Reading a helical minibinder against a PAS fold-4 domain

The target is a PAS fold-4 domain-containing protein from Paenibacillus. Nothing here has been tested at the bench: the structures and the effects on binding are all predicted by a model.

Target sequence: MPLSLSTSLTSSLNTLTQKVLVIDRSGIILFINDHYNAYLEHCGLPPAIMMTGSHYLELFEEWIAIPVQLTALDNALQHVLQGGVLISSSEFILHIPDKSDHVFSLDAFPLFTERSCGIQLLLLTLHDKGPAEPRQHDHVRSCHPLRPRRIAGSLVPICASCKSVRGNKEEWITVERFLQLQLSLQFTHDICPDCIRQLYPQYAGVLNQ

Starting binder sequence: SSEALRKIKQEFEKVYLFIMEKIVELQKMIDELEEELEEDPGDEELKEEKEEVEEMRDEFIEMQIKILINYLKKQARLQ

The starting design is a 79-residue minibinder that lays two helices across the target. Its site combines the target's strand residues F109, P110, L111, L123 and T125 with nearby loops and a helix carrying L9 and S12. From the binder's helix 1, F12 rests on F109, L17 on L86, and I23 and V24 on F112, while Y16 hydrogen-bonds to the backbone of P110. From helix 2, L68 and L72 cover the oily strand surface, and Q64 hydrogen-bonds to the backbone of F112. One awkward spot is binder D58, which sits near target E114, both negative. This design is the first baseline, and each replacement below is judged against the baseline of its moment.

1. What happens if two oily residues of helix 2 change together, I61V and L72F? The pair is computed to be unfavorable, so the starting design remains the baseline. V61 trades the target's T113 for E114. F72 keeps L16, F109, T125 and its own backbone's hydrogen bond to Q18, and adds L123, but L68 loses L123. Perhaps the larger ring crowds its neighbor; the pair cannot say which replacement matters.

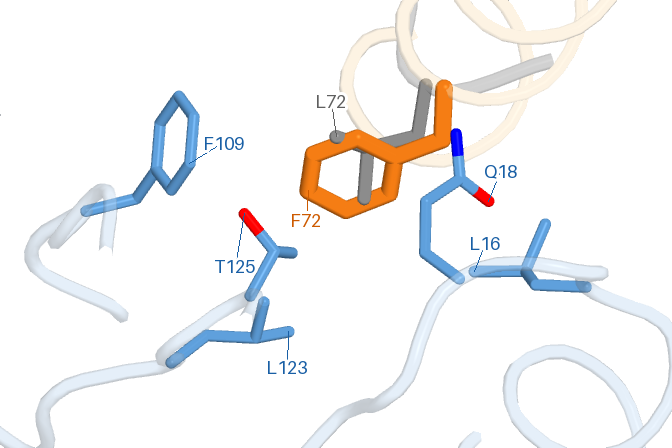
Close-up of L72F, with the old side chain in gray, the new one in orange and target residues L16, Q18, F109, L123 and T125 in blue. Throughout, dashed lines are the polar contacts of just the one model drawn; a bond that most other predictions lack is treated as absent in the text.

2. Can helix 2 take a polar residue at one position and an oily one at another, I61T with Q64M? Predicted affinity is lower, and the baseline stays. T61 only grazes F112, where I61 had rested on T113. M64 lies against L111 and F112 but gives up the hydrogen bond to the F112 backbone, which an oily side chain cannot replace. The binder also settles differently, and I65 leaves L9. That lost bond may contribute, though the two effects are not separated.

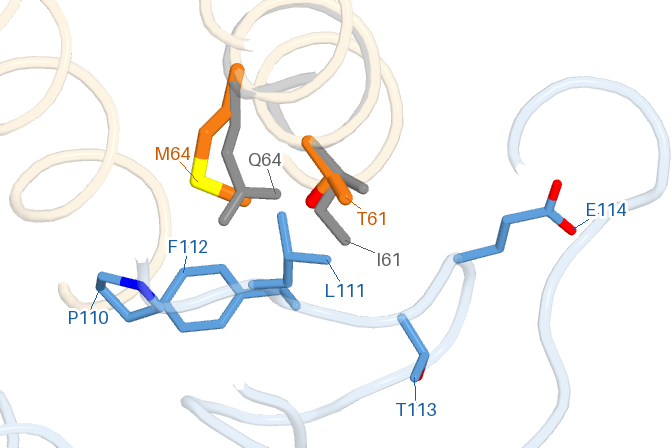
Close-up of I61T and Q64M beside target residues P110, L111, F112, T113 and E114.

3. What does a large aromatic do at the same helix 2 position, I61Y alone? It is computed to be favorable, and this design becomes the new baseline. I61 touches T113 only; Y61 spreads over F112, T113 and E114, and Q27 on helix 1 now meets G118. The likely reason is size: tyrosine offers more surface to this loop.

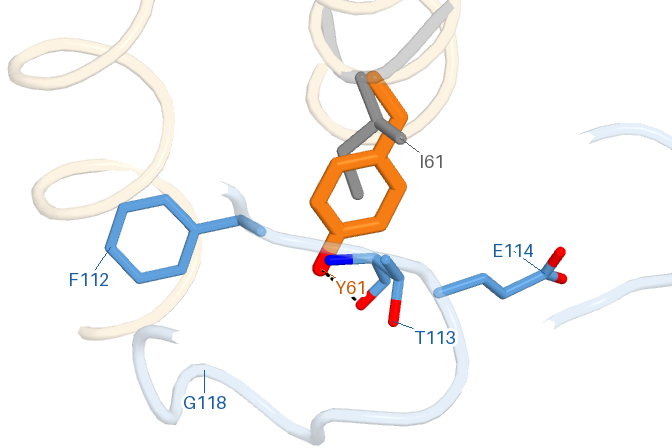
Close-up of I61Y, the old binder laid onto the new pose, with target residues F112, T113, E114 and G118.

4. How does the new baseline respond to a proline in helix 1 and a shorter polar residue in helix 2, F18P with Q64S? The design is less likely to bind, by the model, and is not kept. Position 18 has no lasting contact before or after. Q64 loses everything as serine: its contacts with L111 and F112 and its hydrogen bond to the F112 backbone. Serine is probably too short to reach, but the binder also moves, freeing Y16 from P110 and I65 from L9, and proline may share the blame.

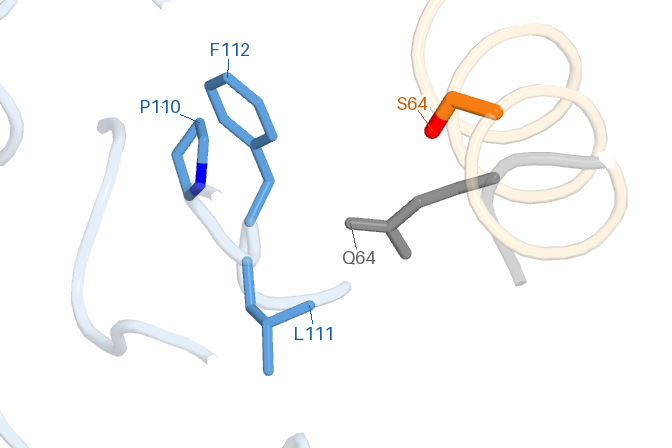
Close-up of Q64S with target residues P110, L111 and F112.

5. What if both replacements are large or oily, K14W on helix 1 and Q64L on helix 2? There is a large predicted loss, and the baseline holds. W14 finds no lasting partner, just as K14 had none. L64 makes only a slight touch on P110, and being nonpolar it cannot restore the hydrogen bond to F112. Y61 gains one to that backbone instead, while F12 and E13 both leave I87 as the binder shifts. The loss cannot be assigned to either replacement.

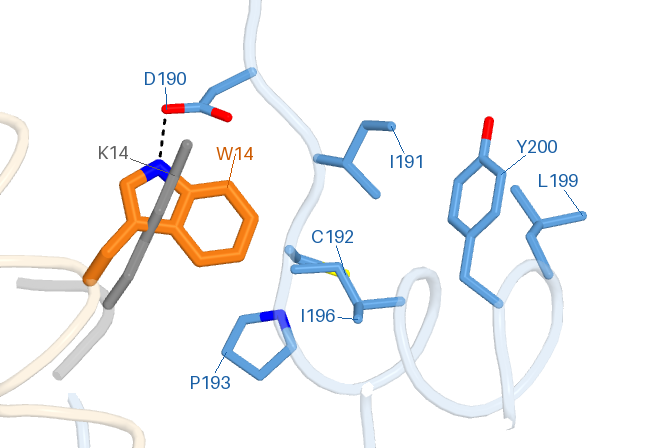
Close-up of K14W with target residues D190, I191, C192, P193, I196, L199 and Y200.

6. Would a bigger oily side chain serve helix 1 better at V24, as V24F? Predicted affinity is lower, so valine stays in the baseline. V24 rests on F112, yet F24 makes no lasting contact at all, although M20 picks up L86. The larger ring probably does not fit where the small valine does.

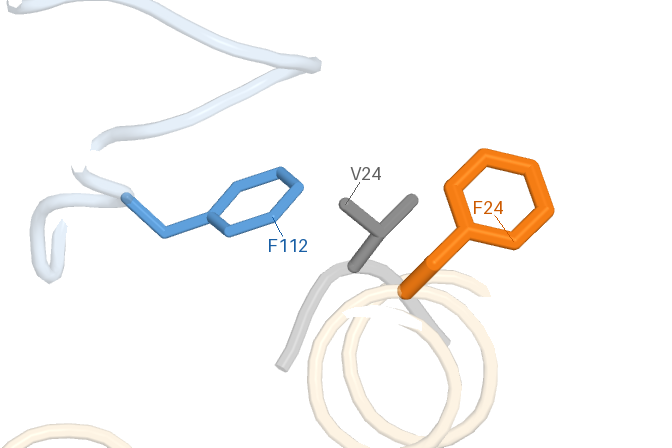
Close-up of V24F with target residue F112.

7. Can more oily surface at two sites help, with Q27L on helix 1 and L72W on helix 2? The pair is computed to be highly unfavorable, and it is dropped. L27 exchanges G118 for F112. W72 keeps the contacts of L72 and its backbone hydrogen bond to Q18, and adds Q18 and L123 as neighbors, while Q75 loses its hydrogen bond to D107. More contact clearly does not mean a better prediction here; tryptophan's bulk may force the shift that is seen.

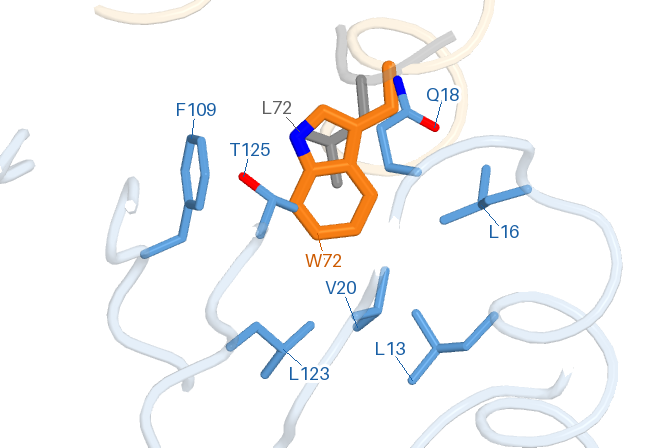
Close-up of L72W with target residues L13, L16, Q18, V20, F109, L123 and T125.

8. What follows from removing a hydroxyl and adding a charge on helix 2, Y61F with L68D? A large predicted loss follows, and the baseline is unchanged. F61 keeps all of Y61's neighbors: F112, T113 and E114. L68 had rested on F109, whereas D68 only skims L111 and L123. A negative charge suits such an oily surface poorly, which is the likelier cause, though the pair does not prove it.

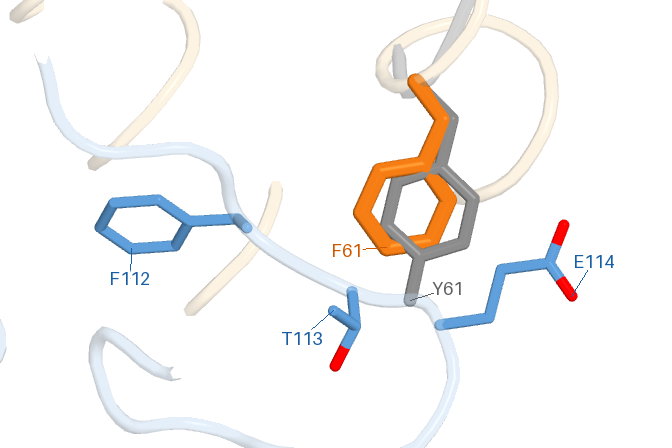
Close-up of Y61F, the old binder laid onto the new pose, with target residues F112, T113 and E114.

9. Could a positive charge and a broad aromatic work together on helix 2, as Y61K and Q64W? By the model this design is much less likely to bind, and it is set aside. K61 holds F112 and hydrogen-bonds to the backbones of T113 and S116, and D58 is no longer close to E114. W64 rests on P110 and L111 but loses the hydrogen bond to F112, and M20 leaves P110. The missing bond may outweigh the new ones, but the pair leaves this open.

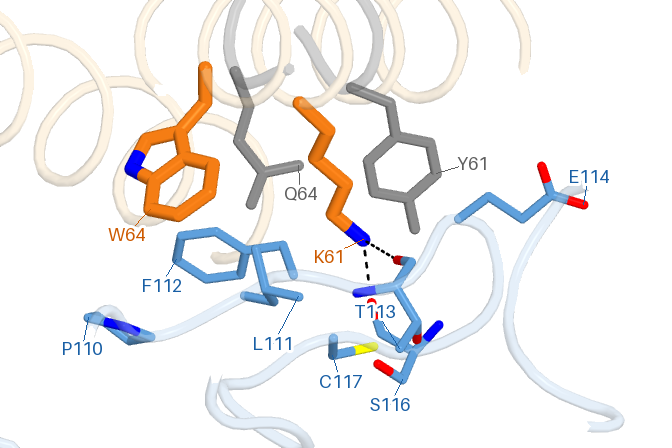
Close-up of Y61K and Q64W with target residues P110, L111, F112, T113, E114, S116 and C117.

10. Does an aromatic with a hydroxyl suit the end of helix 2, as L72Y alone? It is a predicted loss, and L72 remains. Y72 keeps L16, F109 and T125, retains its backbone's hydrogen bond to Q18, and adds a hydrogen bond to T125. Elsewhere F12 leaves I87, Y71 leaves F109 and Q75 loses D107. The bulkier side chain may cost more in its surroundings than it earns.

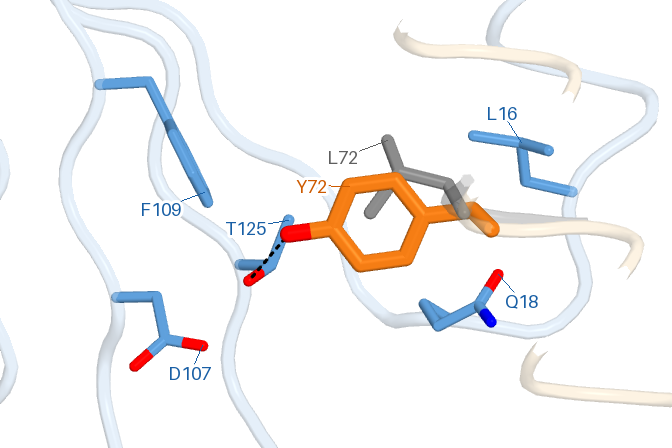
Close-up of L72Y, the old binder laid onto the new pose, with target residues L16, Q18, D107, F109 and T125.

11. Does shortening an acidic side chain on helix 1 matter, as E11D? Predicted affinity is about the same, and the baseline is retained. Neither E11 nor D11 has a lasting target contact, and the charge is unchanged, so little difference is to be expected.

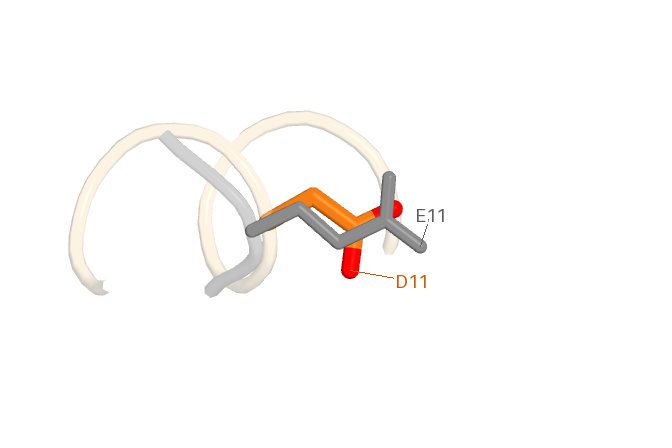
Close-up of E11D, where no target residue is close enough to be drawn.

12. What does L72F do by itself, with Y61 in place? It is computed to be unfavorable, and leucine is kept. F72 holds L16, F109, T125 and the backbone hydrogen bond to Q18, and adds Q18 and L123 as neighbors. Even the closeness of D58 to E114 disappears. The contacts alone therefore look good and do not explain the result; a ring too large for the spot is a reasonable guess.

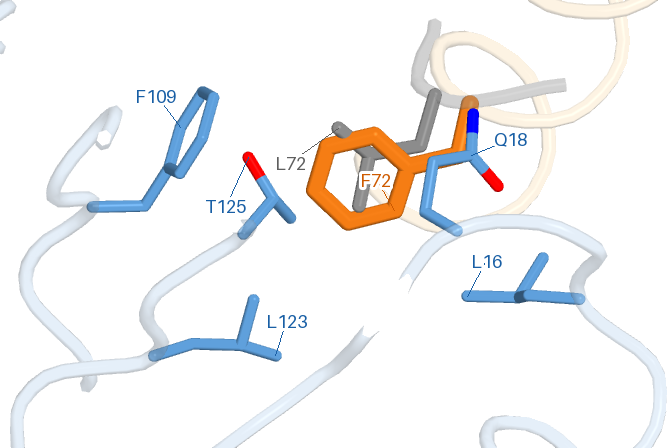
Close-up of L72F on the Y61 baseline with target residues L16, Q18, F109, L123 and T125.

13. Can two tyrosines improve helix 1, as R6Y and E13Y? The pair is less likely to bind, by the model, and is not carried forward. Position 6 stays without a lasting contact. Y13 keeps I87 and adds I191, while Q27 leaves G118 and Q75 loses its hydrogen bond to D107. These contacts do not settle why the prediction falls, or which tyrosine is responsible.

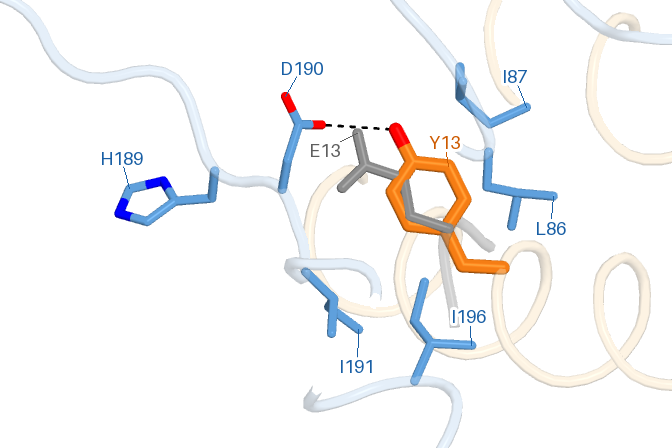
Close-up of E13Y with target residues L86, I87, H189, D190, I191 and I196.

14. What about a proline on helix 1 with a near-identical oily swap on helix 2, E25P and I69L? There is no real predicted change, and the baseline stands. Position 25 is free of lasting contact either way, and L69 rests on S12 and L16 as I69 does. Isoleucine and leucine are equally oily and alike in size, which fits the result. V24 does lose F112, without visible cost.

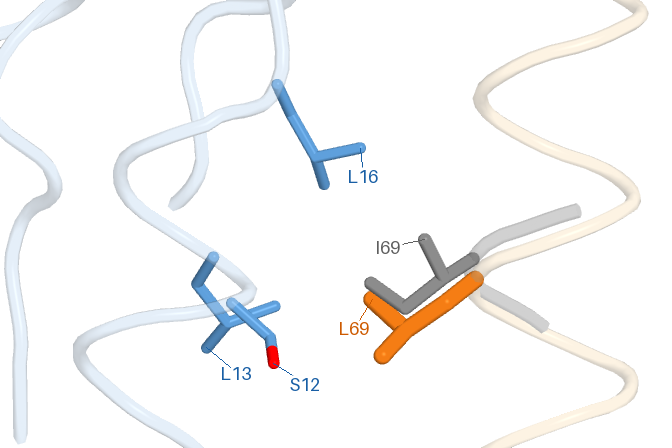
Close-up of I69L with target residues S12, L13 and L16.

15. Is tryptophan a better aromatic than tyrosine on helix 1, as Y16W? Predicted affinity is lower, and Y16 stays. W16 covers I87, F109 and P110, but its hydrogen bond now goes to the backbone of L86 rather than P110. The binder shifts, and M20 loses P110. Tryptophan's greater size may be what disturbs the fit.

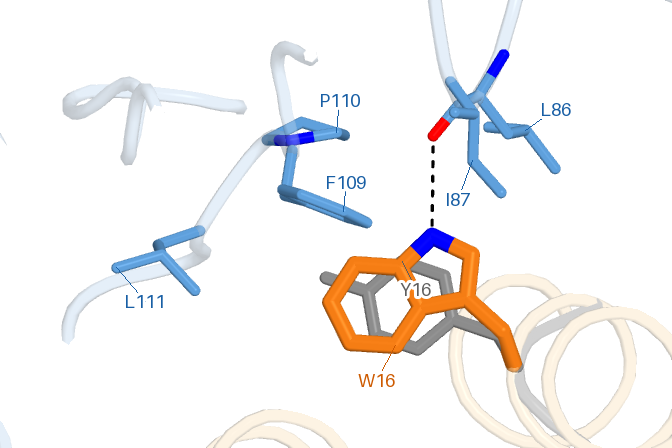
Close-up of Y16W, the old binder laid onto the new pose, with target residues L86, I87, F109, P110 and L111.

16. Does a larger oily side chain near the end of helix 2 add anything, as A76L? Predicted affinity is about the same, so the baseline does not change. A76 lies at the edge of T17 and Q18; L76 rests properly on Q18. An oily side chain probably gains little from a polar partner.

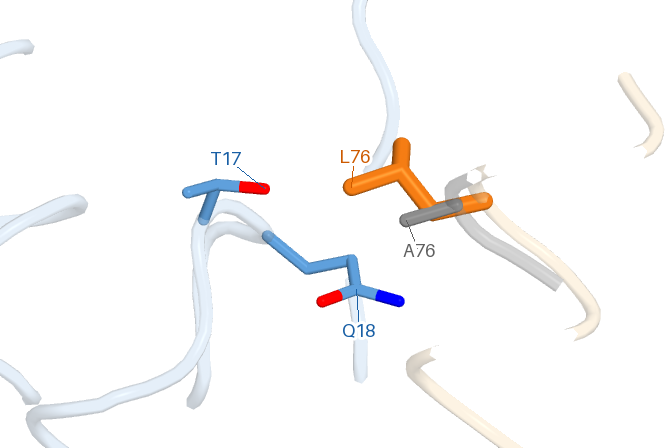
Close-up of A76L with target residues T17 and Q18.

17. What if helix 1 gains a positive charge while helix 2 gives up its tyrosine, as L17R and Y61V? The pair is a predicted gain, and it becomes the new baseline. R17 still rests on L86, plausibly through the oily part of its long side chain. V61 keeps F112 and T113 but releases E114. D58 is no longer close to E114, and Q75 loses D107. The credit belongs to the pair, since neither replacement is tried alone here.

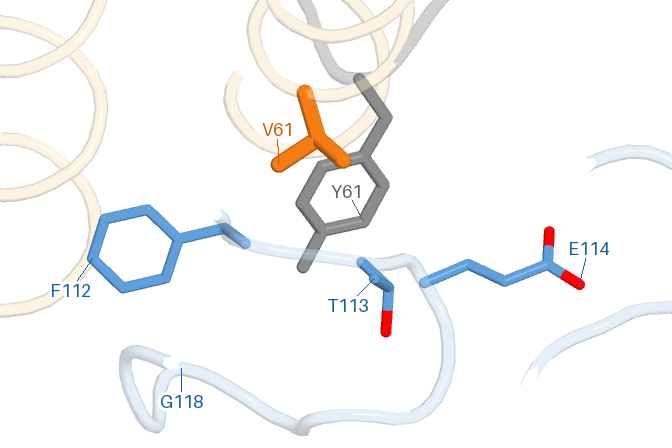
Close-up of Y61V with target residues F112, T113, E114 and G118.

18. Can a polar ring replace an oily residue on helix 2, as I65H? There is no real predicted change, and the baseline stays as it is. H65 keeps L9 and adds a hydrogen bond to the backbone of F112. The new bond may simply offset the loss of an oily side chain.

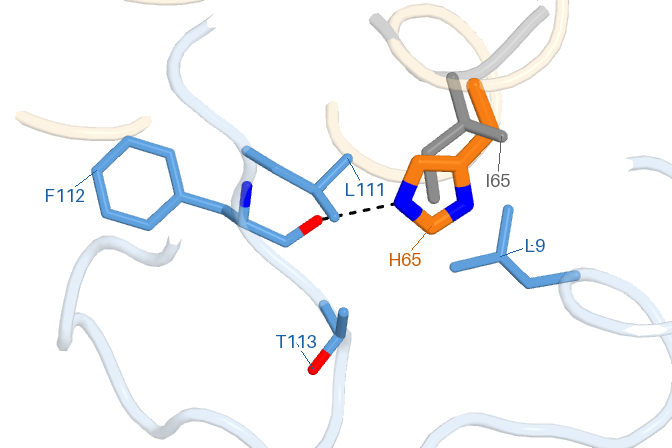
Close-up of I65H with target residues L9, L111, F112 and T113.

The best design overall is therefore the one carrying L17R and Y61V. It differs from the start by R17 and V61, and its predicted affinity is higher than the starting design's.

Final binder sequence: SSEALRKIKQEFEKVYRFIMEKIVELQKMIDELEEELEEDPGDEELKEEKEEVEEMRDEFVEMQIKILINYLKKQARLQ

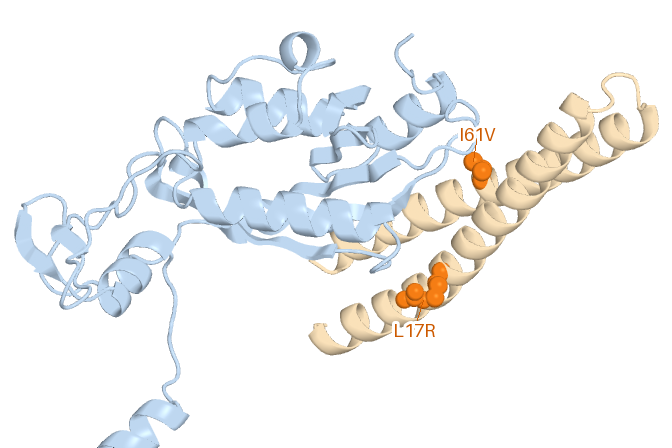
The whole final complex, with the target in pale blue, the binder in pale orange and the side chains that differ from the start as orange spheres.

What does this target want from a binder? The predictions favor an oily core on helix 2, with L68 and L72 against F109, L123 and T125. Position 72 favors leucine: phenylalanine and tyrosine each lose alone, even while adding contacts. Position 68 probably needs an oily side chain, though aspartate was tried only alongside Y61F.

Position 64 favors glutamine, long enough to touch L111 and F112 and polar enough to hydrogen-bond to the F112 backbone. Serine, methionine, leucine and tryptophan all appear in losing pairs, so the pattern is suggestive rather than proven.

On helix 1, the predictions favor tyrosine at 16 and a small valine at 24, over tryptophan and phenylalanine respectively. Position 17 accepts arginine beside L86, at least together with V61. Position 61 is less settled: tyrosine improves on isoleucine, yet valine belongs to the best pair. Positions 65 and 69 tolerate the modest changes tried.

What the predictions advise against is adding bulk for its own sake, placing a charge on the oily strand surface, or giving up Q64's hydrogen bond for more oily contact.